Client: The target is a DUF1540 domain-containing protein from Eubacteriales, possibly just one domain of it: MTLNCFAYNCAYNKNGACYAGNITITGANASSSVKTHCSTFSESNGSLSNLTSNDFTTSNDITCKATHCSYNAGYTCTASSVSINASNACCDTFINN

The starting design is a 63-residue minibinder: SNEEEKEQTLAIVKSRIEEMRNGSPGEKMILLTGIYQILYFNQHLFTQEELRELMAETGEAAQ

In silico complex, binder last:
């Protein structure tokens, strides 16, 4: 179960791994990946403090509000691998059901 | 298994390509970036010919 985050400008990102401990994906009415978003994203050149977790965040640590996604099961993610887009931190793994 | 991962990756890439065909120019850029990153991280699941074909389809959809 892996989470690969390409939003390298996020304060929680370290070499493509997320150290937020848990992330939230929004997009309750999303019918496409670009309409989803990691609401945990926080720009690293801001005033954020150090990493919050000693372990990297996995796909098991996702709270997902994009209920139209085929991988969504009760606000959790059932995908074995999840990728977060570099451009806008949307979920690239999203599949409209 | 590698076959199962390949099937899932392919389904995701095809979905992004289809979204790209219907997307605004800005959405096409986001989706293109996502496809390249997915294929880069999962390139071991595909032959070079398969990757070339997916990249060609992606480029066609980006227009």
């Amino acid at each position: 179960m892996t989470l690969n985050c390409f939003a390298y400008n996020c304060a929680y990102n370290k070499n493509g791994a997320c150290y937020a401990g848990n992330i939230t994906i929004t997009g309750a009415n999303a019918s496409s990946s670009v309409k989803t978003h990691c609401s945990t994203f926080s720009e690293s050149n801001g005033s954020l403090s150090n990493l919050t977790s000693n372990d990297f965040t996995t796909s098991n640590d996702i709270t997902c509000k994009a209920t139209h996604c085929s991988y969504n099961a009760g606000y959790t993610c059932t995908a074995s691998s999840v990728s977060i887009n570099a451009s806008n931190a949307c979920c690239d793994t999203f599949i409209n059901n | 298994s590698n076959e199962e991962e390949k099937e899932q990756t392919l389904a995701i890439v095809k979905s992004r390509i289809e979204e790209m065909r219907n997307g605004s120019p800005g959405e096409k850029m986001i989706l293109l970036t996502g496809i390249y990153q997915i294929l880069y991280f999962n390139q071991h699941l595909f032959t070079q010919e398969e990757l070339r074909e997916l990249m060609a389809e992606t480029g066609e959809a980006a227009q």

Where does it sit?

Consultant: Its first two helices lie against a site made largely of target loops, including F6 and N85 to I95, along with helical S33 to K35. Every verdict on binding is a prediction drawn from modeled structures, with nothing measured.

Client: How does R16L with I30V and F41I alter the interaction?

Consultant: On helix 1, R16 touches target S33 and hydrogen-bonds to the D92 and F94 backbone. On helix 2, I30 meets target V34, N85 and N88, and F41 meets target N4 and F6. The predicted interaction is greatly diminished, with no reliable pose. Leucine cannot make arginine's hydrogen bonds, but any of the three could be responsible.

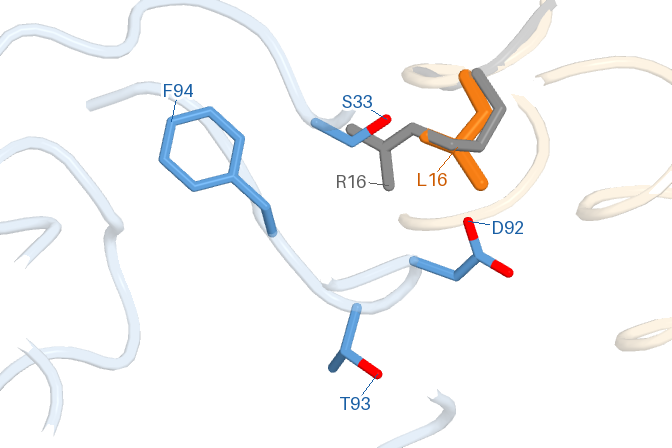
R16L overlaid on the earlier pose, with the old side chain gray, the new one orange, and target S33, D92 and F94 blue. The close-ups each come from a single predicted structure, whose polar contacts are dashed; the text counts only contacts that most of the models share.

Client: Is S15N better, worse or a tie?

Consultant: S15, on helix 1, only grazes target F94 and I95. Better, by prediction, so it becomes the running best. N15 rests against target I95, probably thanks to its longer reach.

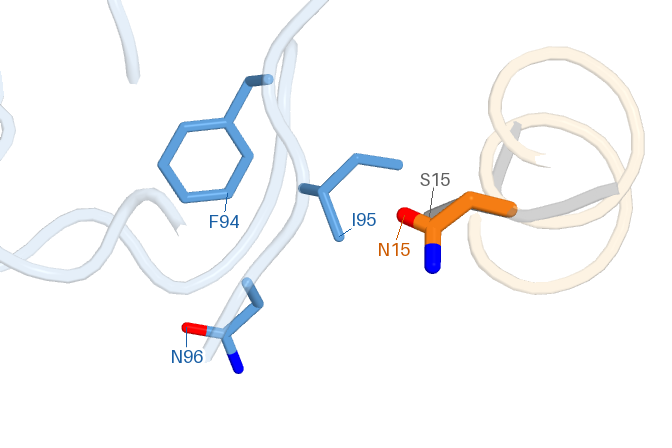
S15N beside target F94, I95 and N96.

Client: Would E27M, I30D and G34N tighten or loosen the grip?

Consultant: On helix 2, E27 touches target V34 and salt-bridges K35, I30 lies against target V34, S87 and N88, and G34 skims target N85 and D92. They are expected to loosen it sharply. No dependable pose emerges; a lost charge pair, a buried carboxylate or crowding could each contribute.

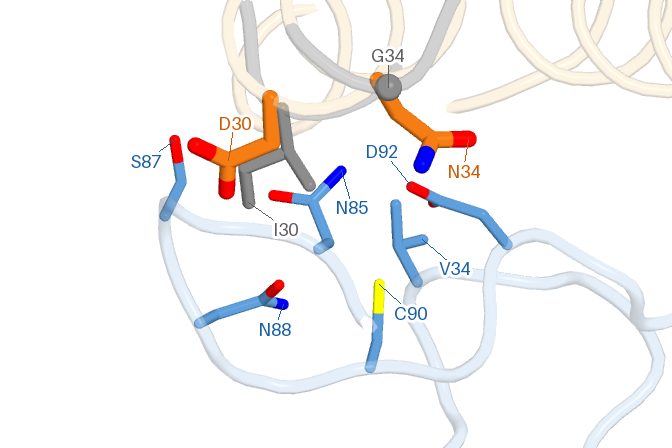
I30D and G34N overlaid near target V34, N85, N88 and D92.

Client: Does E19P hurt binding or help it?

Consultant: E19, on helix 1, touches target S32 and hydrogen-bonds to the S33 backbone. It badly hurts predicted binding, leaving the placement uncertain. Proline cannot supply that bond and probably distorts the helix.

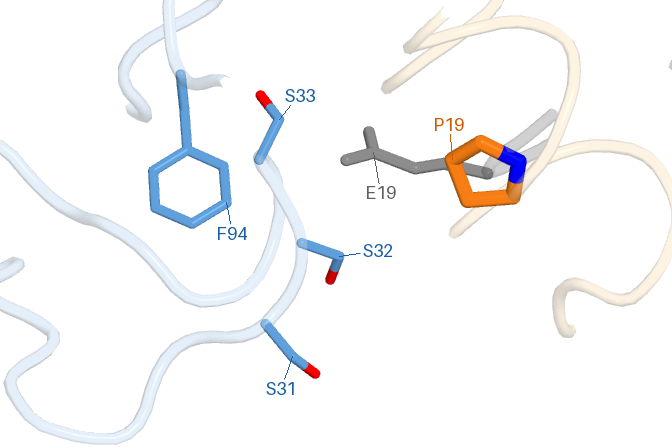
E19P overlaid near target S31, S32 and S33.

Client: Do E3Y, Q8H and R16K weaken or strengthen the association?

Consultant: On helix 1, E3 has no lasting contact, Q8 brushes target S80, and R16 engages target S33, D92 and F94. They strengthen the modeled association, and all carry forward. K16 hydrogen-bonds to target S33 and salt-bridges D92, while binder N15 gains a hydrogen bond to the target's F94 backbone. Y3 and H8 make no steady contact here, so lysine's charge pairing is a plausible cause, though not isolated.

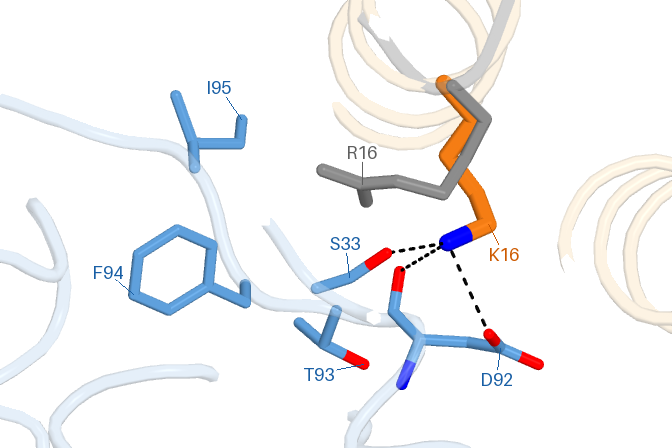
R16K beside target S33, D92 and F94.

Client: Is K16L likely to strengthen binding?

Consultant: K16 holds target S33 and D92. No, it is predicted to weaken it greatly. No reliable pose remains, probably because leucine offers neither a hydrogen bond to the serine nor a charge to the aspartate.

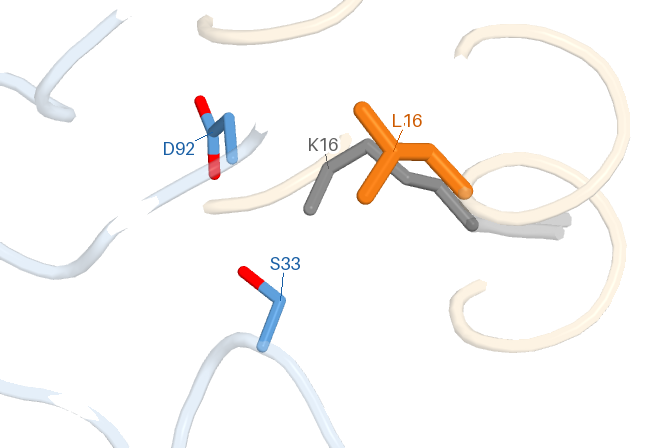
K16L beside target S33 and D92.

Client: How do N15D and I38T alter the interaction?

Consultant: N15 bonds to the target's F94 backbone and touches I95; I38, on helix 2, grazes target S83 and D92. The computed interaction is much diminished, without a settled pose. Aspartate lacks asparagine's hydrogen-bond donor and threonine offers less hydrophobic surface; either might matter.

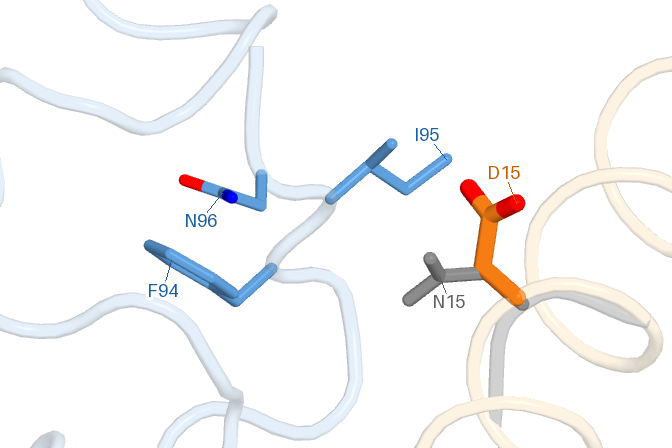
N15D overlaid near target F94, I95 and N96.

Client: How would you tag G34Q: better, worse or tie?

Consultant: G34 scarcely meets target N85 and D92. Far worse in the prediction, with no trustworthy placement. Having no side chain may be what lets helix 2 approach the target closely here.

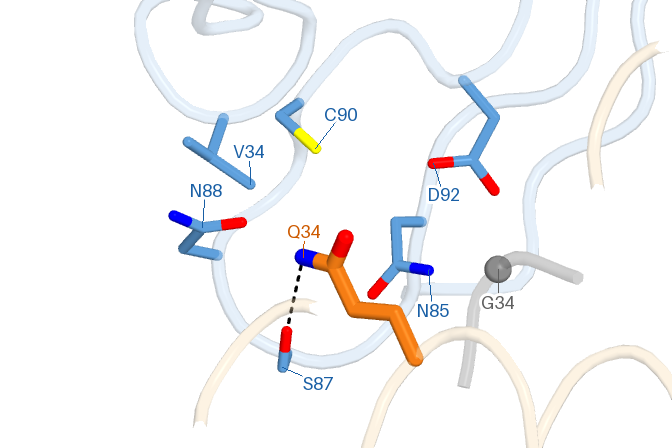
G34Q beside target N85, C90 and D92.

Client: Would I30S with Q37M tighten or loosen the grip?

Consultant: I30 nestles against target V34 and N88, its backbone bonding to N85; Q37, further along helix 2, touches target F6. The modeled grip loosens greatly, and the pose is unresolved. Serine probably sacrifices hydrophobic packing, though methionine's share is unknown.

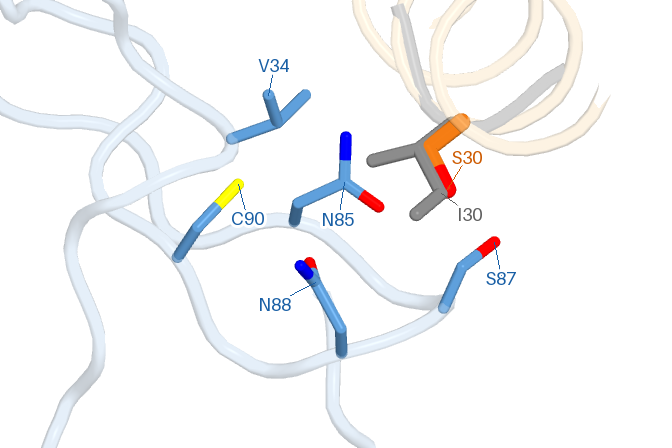
I30S overlaid near target V34, N85 and N88.

Client: Do E27M and I38R help or hurt?

Consultant: E27 touches target V34 and pairs with K35, while I38 brushes target S83 and D92. They hurt predicted binding severely, giving no clear pose. Methionine cannot keep the salt bridge, and arginine may fit poorly despite the nearby aspartate.

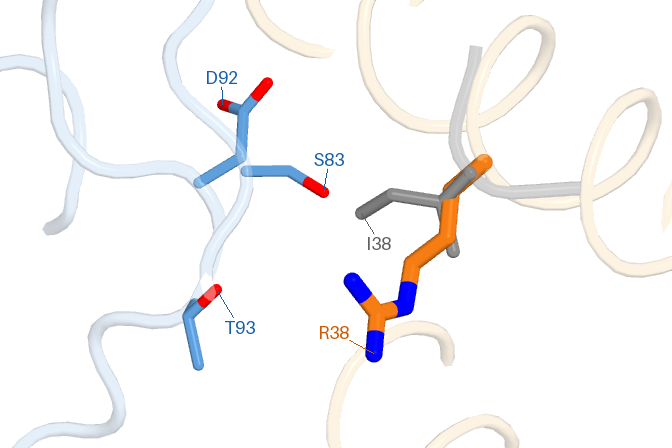
I38R overlaid near target S83, D92 and T93.

Client: Does F41H weaken or strengthen the association?

Consultant: F41 currently leans on target N4. The computed association strengthens, making this the running best. H41 contacts target N4 and F6 and hydrogen-bonds to N4. Histidine seems to suit both neighbors, offering a flat ring for packing and a polar nitrogen for the amide.

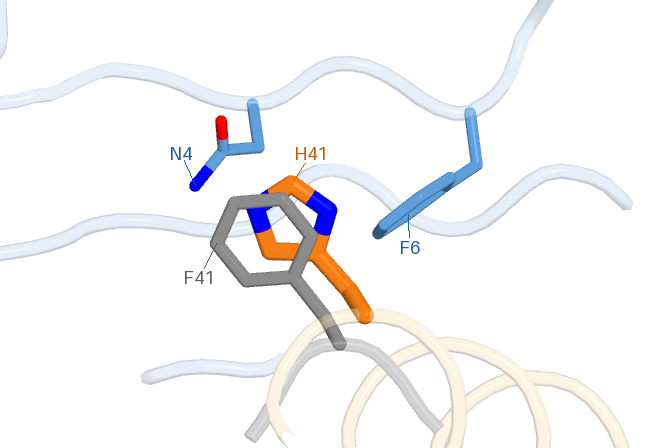
F41H beside target N4 and F6.

Client: Are M20L and K28R likely to strengthen binding?

Consultant: Neither M20 on helix 1 nor K28 on helix 2 steadily touches the target. Yes, predicted binding improves, and both join the running best. The new residues make no lasting contact either, so contacts leave this gain unexplained.

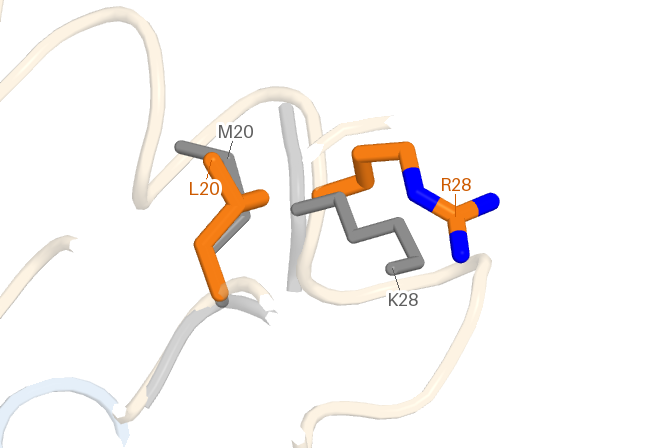
M20L and K28R, with no target residue near enough to draw.

Client: What do E19I, I30V and Q37R do to the interaction?

Consultant: E19 touches target S32 and now bonds to both the backbone and side chain of S33. I30 meets target V34 and N88, and Q37 meets target F6. The predicted interaction is greatly diminished, with no dependable pose. Isoleucine cannot replace glutamate's hydrogen bonds, but the three effects cannot be separated.

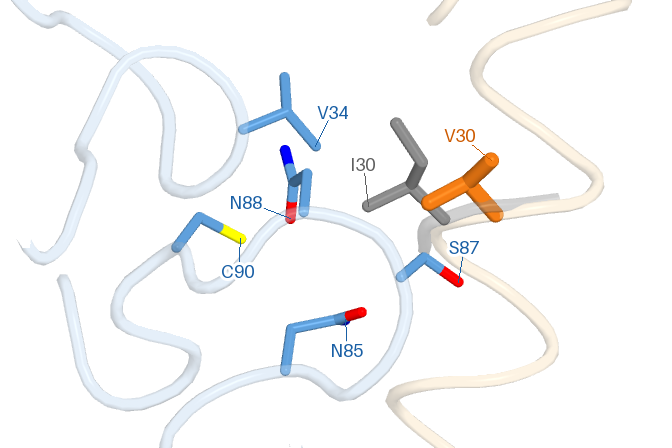
I30V overlaid near target V34, N85 and N88.

Client: Better, worse or tie for I12R?

Consultant: I12, on helix 1, sits among target Y71, T93 and I95. Much worse, as modeled, and no convincing pose appears. This largely hydrophobic patch probably cannot accommodate a long, charged side chain.

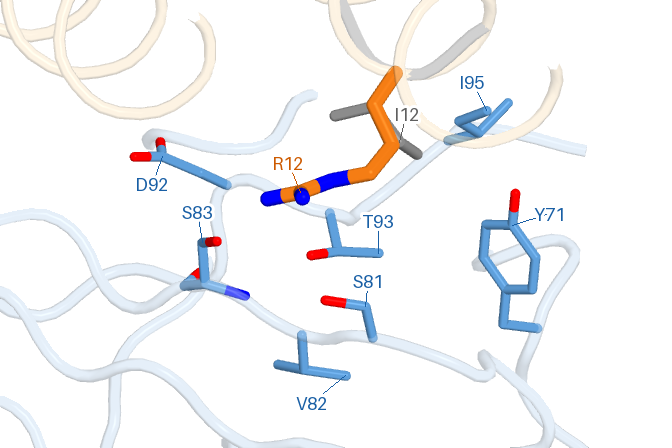
I12R overlaid near target Y71, T93 and I95.

Client: Would I30N with Q37Y tighten or loosen the hold?

Consultant: I30 rests against target V34 and N88, and Q37 against target F6. They are expected to loosen it greatly, leaving the placement unclear. Asparagine may be too polar beside the valine, or tyrosine too bulky beside the phenylalanine.

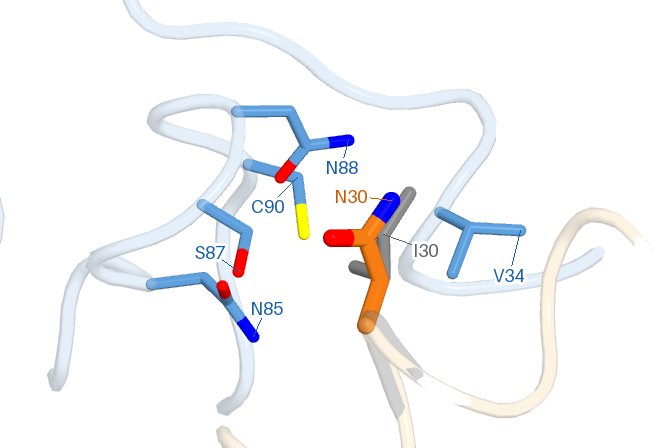
I30N overlaid near target V34, N85 and N88.

Client: Does I30T alone hurt or help?

Consultant: I30 covers target V34 and N88 and bonds through its backbone to N85. It hurts computed binding badly, with no reliable pose. Threonine keeps the backbone and branching, which suggests that isoleucine's size and hydrophobicity matter.

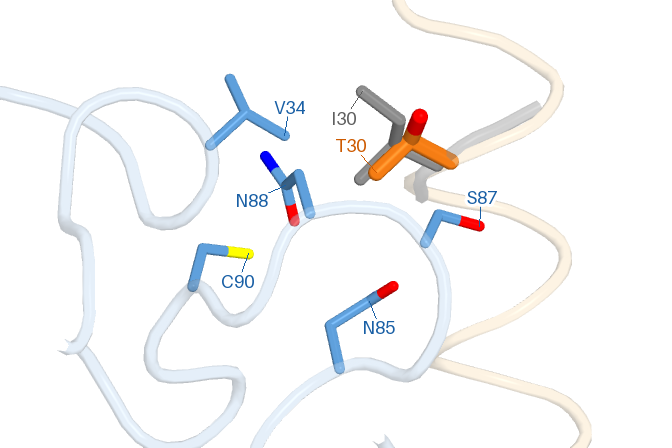
I30T overlaid near target V34, N85 and N88.

Client: Does I38K weaken or strengthen the association?

Consultant: I38 makes only glancing contact with target S83 and D92. The predicted association weakens sharply, and no pose is secure. Such light contacts hardly explain it; isoleucine may support the binder's own packing, which would also fit the threonine and arginine variants.

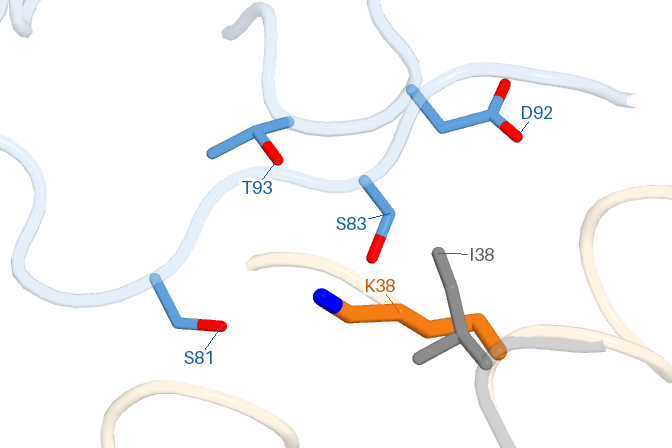
I38K overlaid near target S81, S83 and D92.

Client: Is E19P likely to strengthen binding in the present running best?

Consultant: E19 lies against target S32 and hydrogen-bonds to S33. No, binding is again predicted to be far weaker, without a clear pose. The substitutions kept since the earlier trial apparently cannot offset the lost bonds or helix strain.

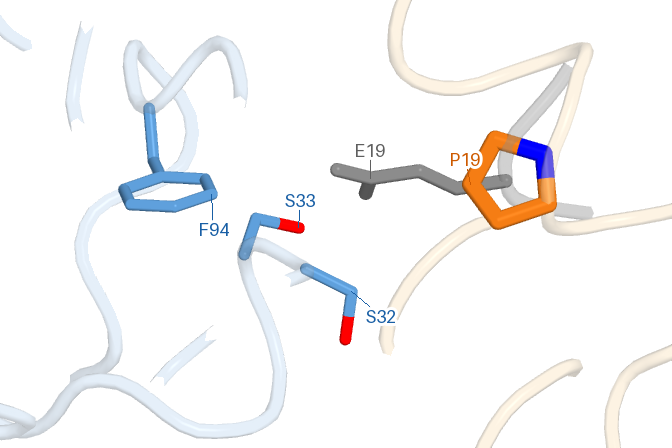
E19P overlaid near target S32, S33 and F94.

Client: How does G34N alone alter the interaction?

Consultant: G34 just brushes target N85 and D92. The modeled interaction is greatly diminished. N34 touches and hydrogen-bonds to target N85, but binder H8 loses its packing against target Y71, and binder I12 loses target Y71 and I95. Added bulk probably shifts the binder, as it may with glutamine, so one new bond costs packing elsewhere.

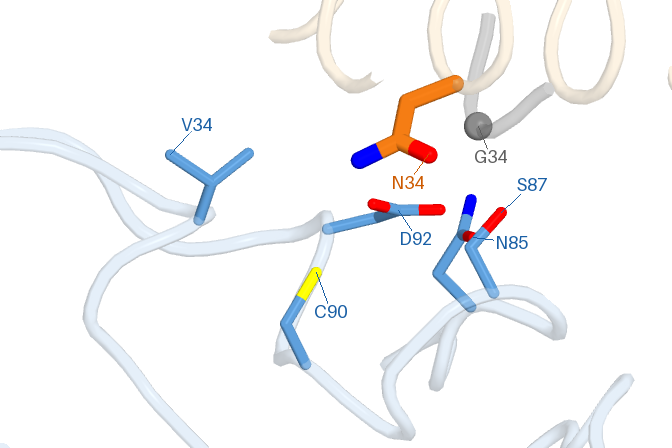
G34N beside target N85, C90 and D92.

Client: Which design is best overall?

Consultant: The one carrying E3Y, Q8H, S15N, R16K, M20L, K28R and F41H: SNYEEKEHTLAIVKNKIEELRNGSPGERMILLTGIYQILYHNQHLFTQEELRELMAETGEAAQ

It is predicted to bind far better than the start, with a confidently modeled interface.

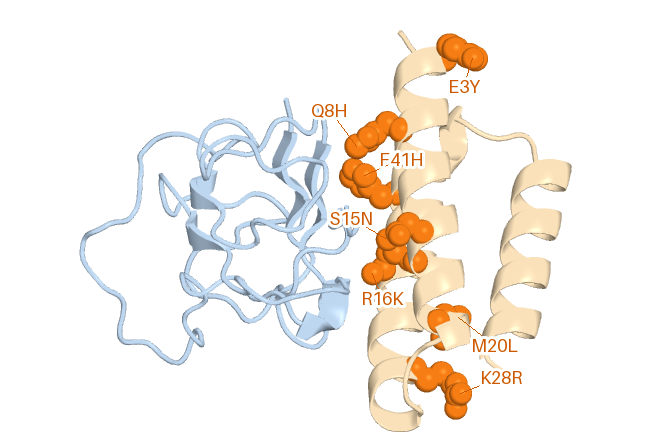
The final complex, with the target pale blue, the binder pale orange and side chains that differ from the start as orange spheres.

Client: What does this target want from a binder?

Consultant: On helix 1, the predictions favor hydrophobic I12 against target Y71, T93 and I95, followed by polar partners: an amide at 15 for the target's F94 backbone, lysine at 16 for target D92 and S33, and glutamate at 19 for target S33. In the final model, H8 also hydrogen-bonds to target Y71 and the S81 backbone, though its own contribution is untested.

On helix 2, they favor hydrophobic I30 against target V34 and N88, glycine at 34, isoleucine at 38, and histidine at 41 for target N4 and F6. Binder E27, L31 and Q37 meet target K35, V34 and F6 respectively, but no trial isolates them.

They disfavor arginine at binder position 12, leucine at 16, proline at 19, smaller polar residues at 30, added bulk at 34 and positive charge at 38.